Shaping a minibinder against a DUF2188 protein

The target is a DUF2188 domain-containing protein from unclassified Tardiphaga.

Target sequence: MAHYKAYFIGRDGRFIKAKDIIQDDDPAAIIAARAMIGMHAIELWERDRRIVQFEAIRQGAPDLQPSGATP

Starting binder: SPEEERISRLKDEILDILVEINAKIEELIARTGKGAELDEKAGRLWKSFRRLLPRPTEASAIRLKRQAKEVLAMVEAALAQ

The two are predicted to dock like this:
């Protein structure tokens, strides 16, 4: 089990909150963080390692790939 | 490890302080029309927090927490006027 953080990004790039994600590995944590995508972008981290960023869902967000490439 | 746990707690504490600063600056601006200088200070703290995330040390986290508390105190003092 590893400890991940999902940082929710508001306007100006400031965070508005974080949520703890406890999963076995990066793929599992990515699935969990993707389920949280809503009005705010999410940066997924494990300690000092940035894993991915998800963009916020906008109207008809057809490209739901994480920003910065697929893990 | 105990060090990783302390750093993780410090990051959580810093985030809570920074979020509180933002909320209080919004209140200050709504009440007084002032607060732009304090919002600029808050922005610098957020940049420092983002730089901390990929290369955290306990010393750098303690320093940022202290800086964040100083700005929070400034905002609280401004709201008290």
């Amino acid at each position: 089990m590893a400890h991940y953080k999902a940082y929710f990004i508001g306007r100006d790039g400031r965070f508005i909150k974080a949520k703890d994600i406890i999963q076995d590995d990066d793929p599992a944590a990515i699935i969990a963080a993707r389920a949280m995508i809503g009005m705010h972008a999410i940066e997924l981290w494990e300690r000092d390692r940035r894993i991915v960023q998800f963009e916020a869902i906008r109207q008809g967000a057809p490209d739901l790939q994480p920003s910065g490439a697929t893990p | 490890s105990p060090e990783e746990e302390r750093i993780s707690r410090l990051k959580d504490e810093i985030l809570d302080i920074l979020v509180e600063i933002n909320a209080k600056i919004e209140e200050l601006i709504a009440r007084t029309g002032k607060g732009a200088e304090l919002d600029e200070k808050a922005g610098r703290l957020w940049k420092s927090f983002r730089r901390l995330l990929p290369r955290p040390t306990e010393a750098s986290a303690i320093r940022l927490k202290r800086q964040a508390k100083e700005v929070l105190a400034m905002v609280e003092a401004a709201l008290a006027q």

Every structure and binding outcome here is predicted by modelling, not measured.

What happens with S8A/R50H? Binder S8 has no steady partner, while R50, on helix 2, hydrogen-bonds to the backbone of target G13, rests against target F15 and forms a salt bridge with target E43. The modelled interaction gets far weaker, and the start remains the running best. No reliable pose emerges. Histidine is shorter than arginine and mostly neutral, a plausible cause, though the two swaps cannot be separated.

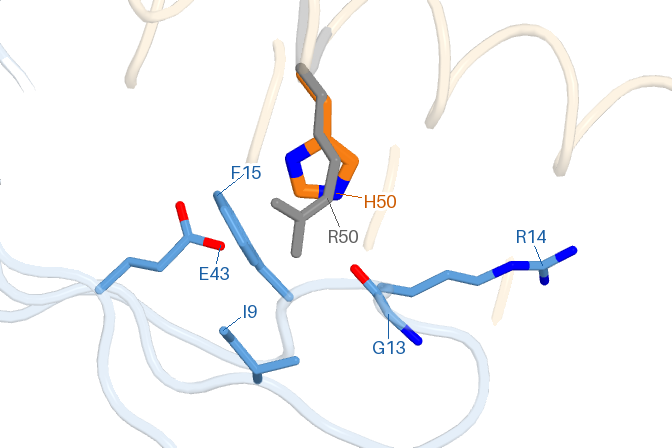
R50H with target G13, F15 and E43, showing the old side chain in gray, the new in orange and target residues in blue. Each close-up shows one of several predicted models, with close polar atoms joined by dashes; the description keeps to bonds found in a majority of the models.

How about K11A/L53P, where binder K11 hydrogen-bonds to the backbone of target R47 and binder L53 nestles against target Y7, F15 and W45? The calculation strongly disfavors it. Neither new residue keeps a partner, and the binder shifts, its F49 and R50 leaving target F15. Proline may both distort helix 2 and leave the aromatic patch uncovered.

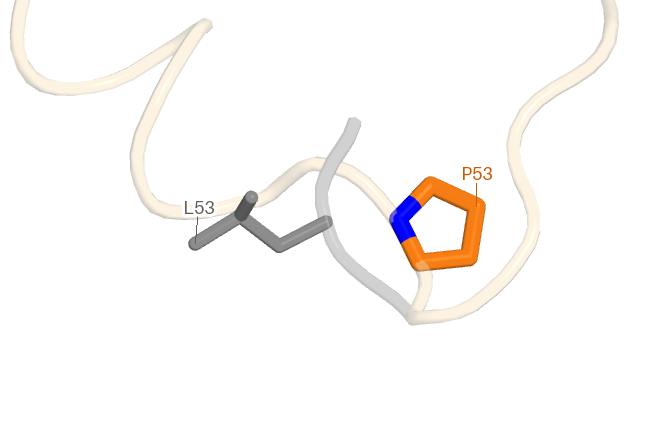
L53P in close-up, with no target residue drawn.

Binder D39 holds target R14 through a salt bridge and a backbone hydrogen bond, while binder R55, in a loop, has no lasting contact. What does D39I/R55F do? Predicted binding is about the same, and the swaps are not kept. I39 lies against target D12, and F55 finds no partner. In the shifted pose, binder L18 and V19 reach target F15, perhaps offsetting the lost contacts.

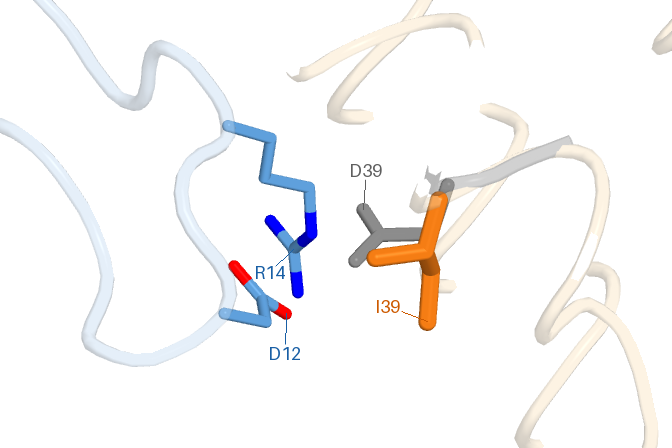
D39I beside target D12 and R14.

What if L53T alone changes the leucine facing target Y7, F15 and W45? This is expected to hurt greatly, and the binder cannot be placed with confidence. Threonine is probably too short and polar to cover those rings.

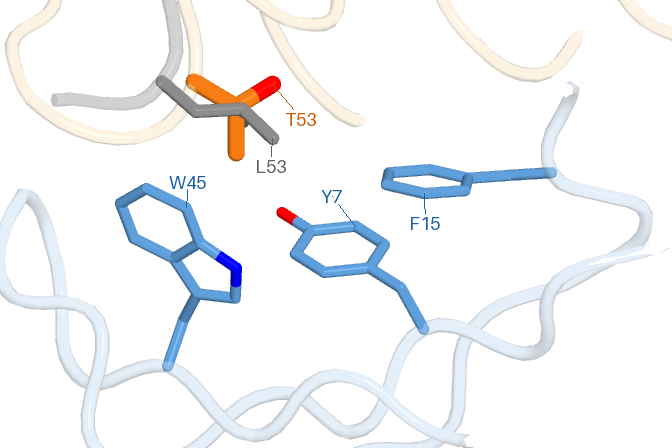
L53T with target Y7, F15 and W45.

Where does K11L/R50E lead, given binder K11's bond to target R47 and binder R50's ties to target G13, F15 and E43? It leads to much weaker predicted binding, with no dependable pose. A glutamate at position 50 would face the negative charge of target E43, so repulsion may contribute.

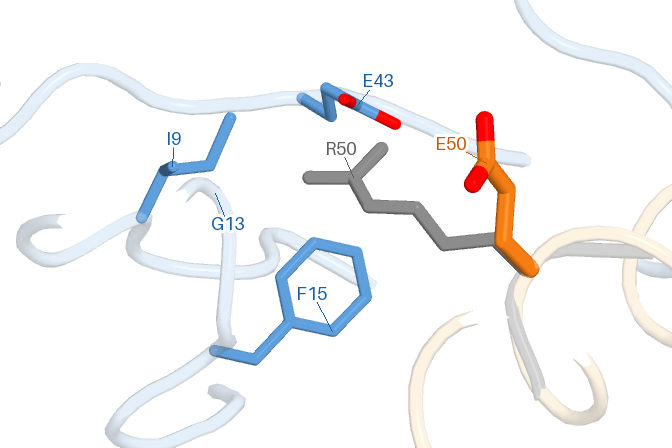
R50E near target G13, F15 and E43.

And E4D/R50M, which shortens the binder glutamate paired with target R47 and replaces the arginine paired with target E43? The modelled interaction gets weaker. Neither new side chain holds a contact, and the binder moves, losing its salt bridge to target K5 while gaining one to target D48. Methionine is long and flexible, but presumably cannot stand in for arginine's charged tip.

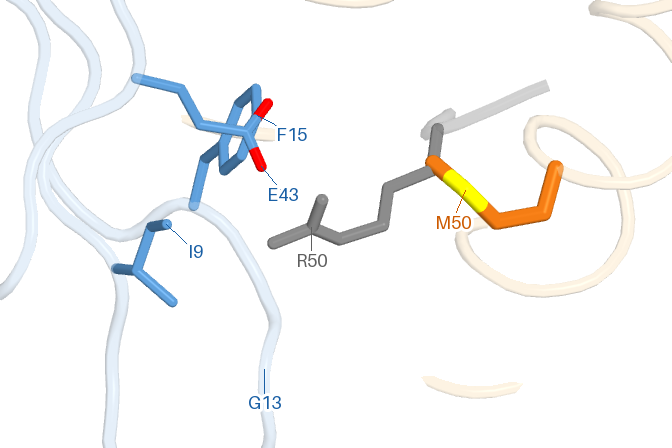
R50M with target I9, G13, F15 and E43.

Binder A42 only grazes target R14. What comes of lengthening it with A42K? The swap is predicted to impair binding severely. K42 hydrogen-bonds to the backbone of target F15, but the pose changes, and binder N22 and D39 lose their hydrogen bonds to target R14. A long, positive side chain may fit poorly so near that arginine.

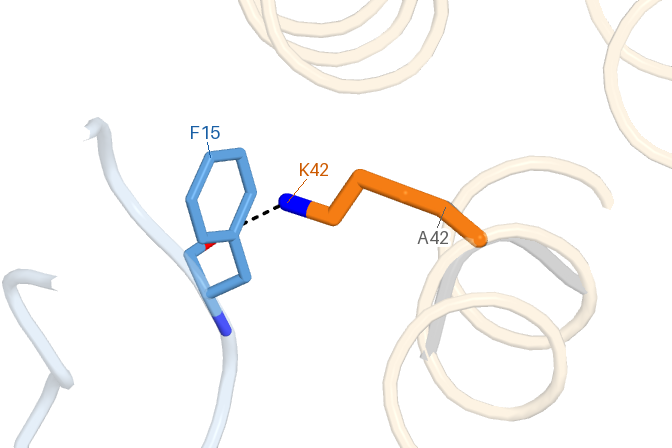
A42K next to target F15.

How does F49Y/R50K fare, when both old residues lean on target F15 and the arginine also engages target G13 and E43? It is heavily disfavored by the calculation. Y49 still meets target F15 and K50 keeps the salt bridge, but the lysine makes neither the backbone hydrogen bond nor the ring contact. Charge alone may be insufficient, although the tyrosine could share the blame.

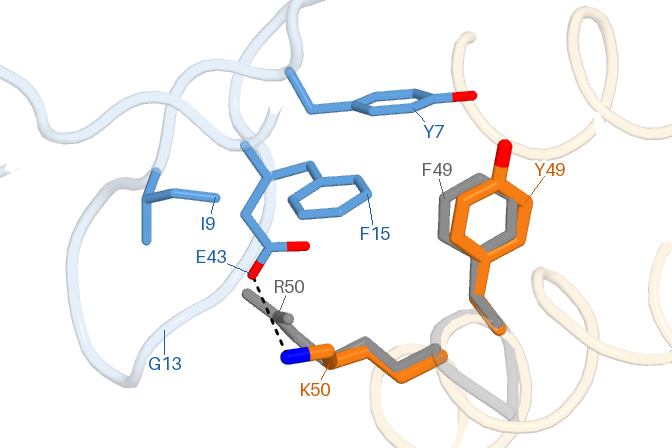
F49Y/R50K among target Y7, G13, F15 and E43.

What should we expect from D12Q/R50Y, which replaces the binder's salt-bridge partners for target K5 and E43? Modelled binding weakens sharply, and no trustworthy arrangement is found. Both replacements are neutral, so the loss of either charge pair could matter.

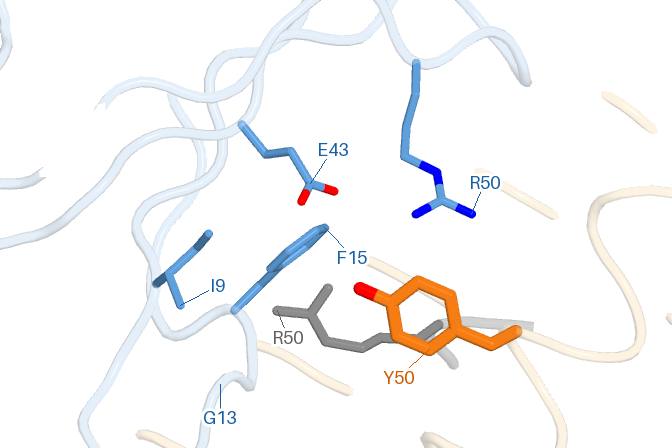
R50Y with target G13, F15 and E43.

Suppose L53F/R55N alters the binder leucine on target Y7, F15 and W45, along with the unengaged loop arginine. What then? The pair is expected to hurt badly. Neither new residue makes steady contact, and the displaced binder loses its links from K11 to target R47 and from D12 to target K5. A rigid ring may not fit where leucine does.

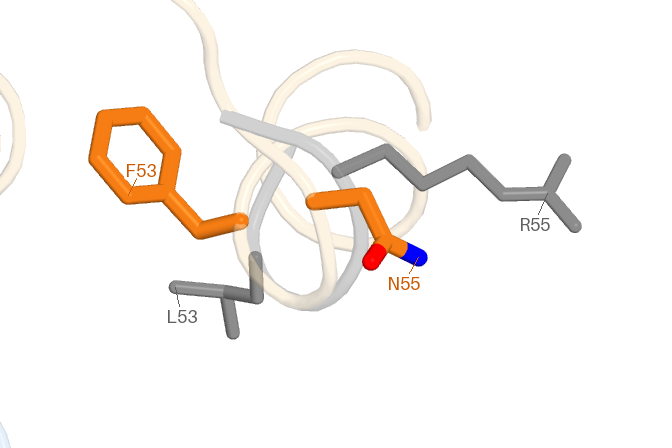
L53F/R55N in close-up, with no target residue drawn.

What does R50Y do by itself, at the position touching target G13, F15 and E43? The computed interaction becomes far weaker, leaving the pose uncertain. The tyrosine swap is thus damaging even without D12Q, probably because a neutral ring cannot reproduce arginine's polar contacts.

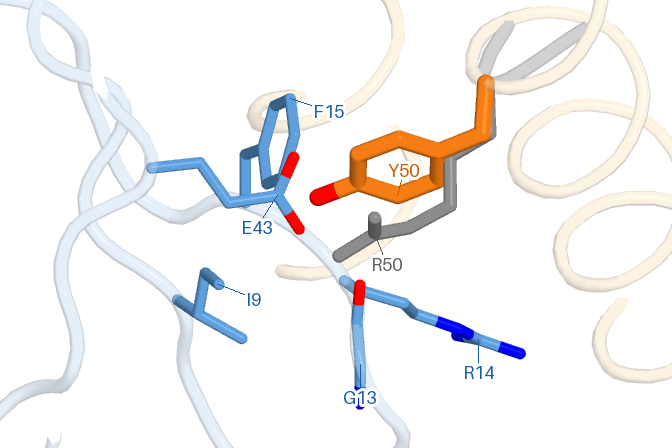
R50Y alongside target G13, R14, F15 and E43.

Binder S8, on helix 1, has no regular contact with the target. Does S8T make a difference? The calculation favors it, and this design becomes the running best. T8 just brushes target R47. Its extra methyl group might add a little packing, but so light a contact does not clearly explain the gain.

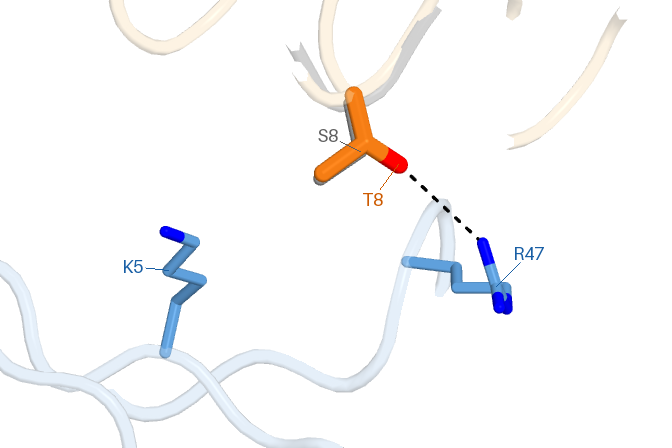
S8T with target K5 and R47.

With T8 in place, binder K11 only skims target R47, while binder L53 still sits on target Y7, F15 and W45. How does K11Q/L53A compare? Predicted binding falls far below the running best, and no convincing pose appears. Alanine likely leaves the aromatic patch bare, though this step does not isolate it.

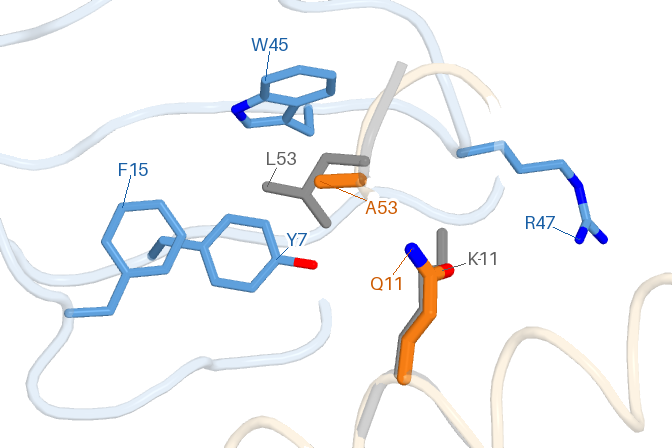
K11Q/L53A with target Y7, F15, W45 and R47.

What about L53F as a single swap, against those same target rings? The modelled interaction is much weaker, with no well-defined placement. Since R55N is absent here, phenylalanine itself carries the cost, suggesting that shape matters as well as hydrophobicity.

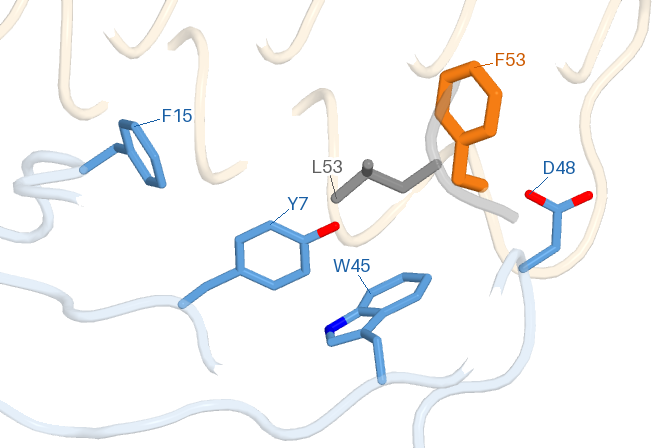
L53F near target Y7, F15, W45 and D48.

And R50K alone, exchanging the arginine on target G13, F15 and E43 for another positive residue? It is predicted to impair binding greatly, and the pose is unresolved. The likely difference is arginine's flat guanidinium group, which can lie on a ring while donating hydrogen bonds in several directions.

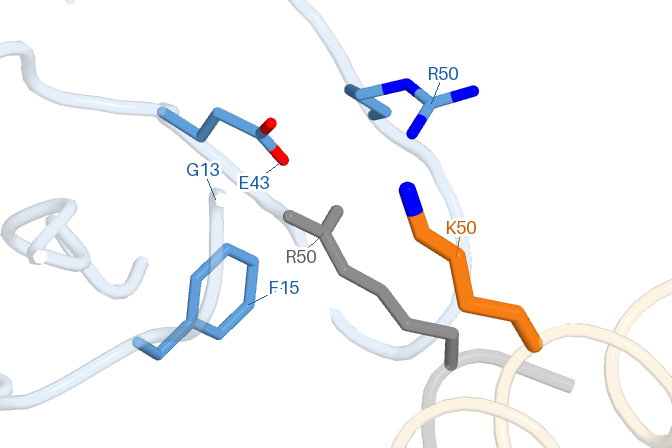
R50K beside target G13, F15 and E43.

Binder L15 fits against target Y7, F15, K17 and A18, while its neighbor D16 has no steady partner. What follows from L15F/D16N? The modelled interaction gets stronger, and both swaps join T8 in the running best. The binder's new F15 touches the same residues, and N16 stays free. A larger ring may fill this surface better, though removing the negative charge could also help.

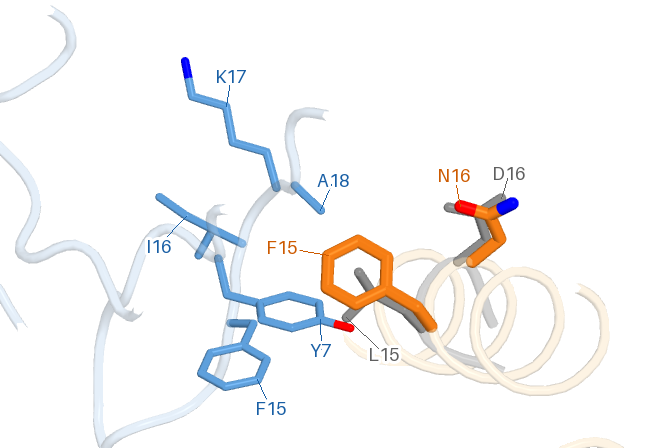
L15F/D16N with target Y7, F15, K17 and A18.

What is the effect of N22D/P54S, where binder N22 hydrogen-bonds to target R14 and binder P54 rests on target W45? This step is predicted to improve binding, and both swaps are carried forward. D22 forms a salt bridge with target R14, while S54 lightly touches target W45 and D48. The new charge pair is a plausible reason, but serine's share is unknown.

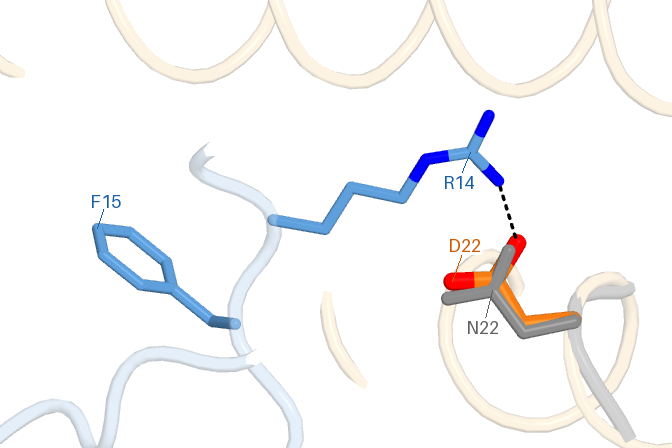
N22D with target R14 and F15.

How does the running best respond to E4K/L53P, which changes its salt-bridge partner for target R47 and its leucine on the aromatic patch? The calculation disfavors this by a wide margin and yields no credible pose. Lysine may repel target R47, and proline probably sacrifices leucine's packing.

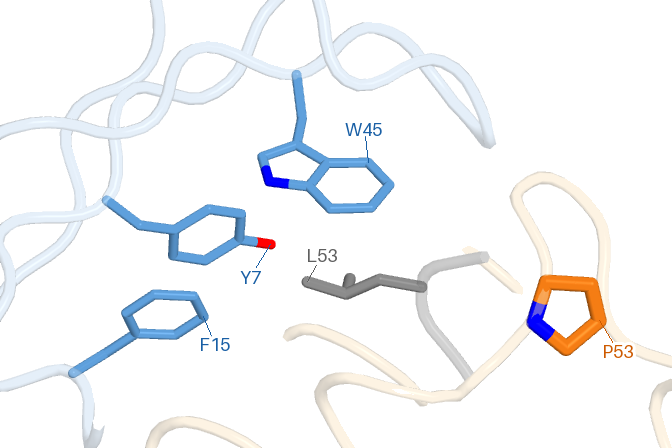
L53P with target Y7, F15 and W45.

What of E4L/R50D, replacing the binder residues paired with target R47 and E43? It is expected to hurt a great deal, and the binder's position cannot be established. Leucine cannot form a salt bridge, and aspartate would likely repel target E43.

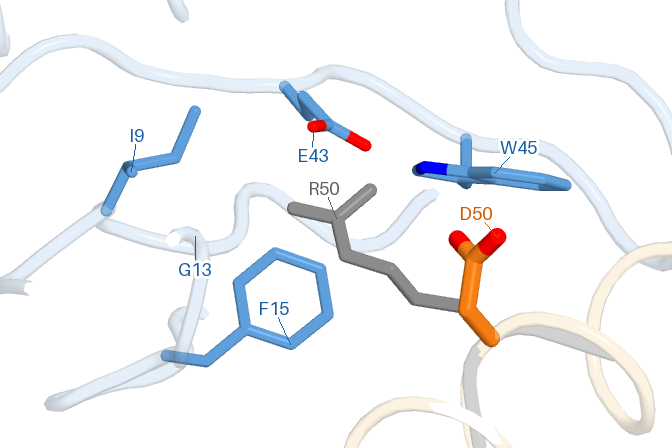
R50D near target G13, F15, E43 and W45.

The best design overall carries S8T/L15F/D16N/N22D/P54S. Its interface is confidently modelled, and its predicted binding is far stronger than that of the start.

Final binder: SPEEERITRLKDEIFNILVEIDAKIEELIARTGKGAELDEKAGRLWKSFRRLLSRPTEASAIRLKRQAKEVLAMVEAALAQ

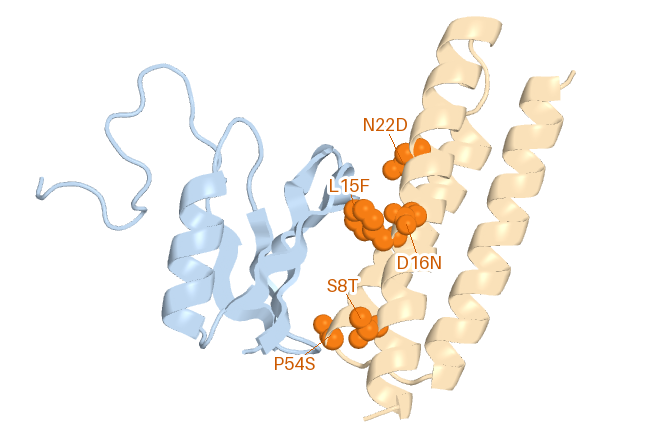
The whole final complex, with the target pale blue, the binder pale orange and side chains that differ from the start as orange spheres.

So what does this target want? The predictions favor hydrophobic cover for target Y7, F15 and W45, supplied by binder F15, W46, F49 and L53, together with an arginine at binder position 50 that engages target G13, F15 and E43 at once. Around this core, the favored design sets acidic residues against positive ones: binder E4 with target R47, binder D12 with target K5, binder D22 with target R14, and binder D39 with target R11 and R14, although D39 appears replaceable in the starting design. Threonine is preferred to serine at binder position 8, while F15 with N16, and D22 with S54, are supported only as pairs.

The calculations argue against lysine at binder position 42 and, above all, against replacing binder R50 or L53. Every variant that alters either has weaker predicted binding, even when lysine preserves the charge or phenylalanine the hydrophobic character.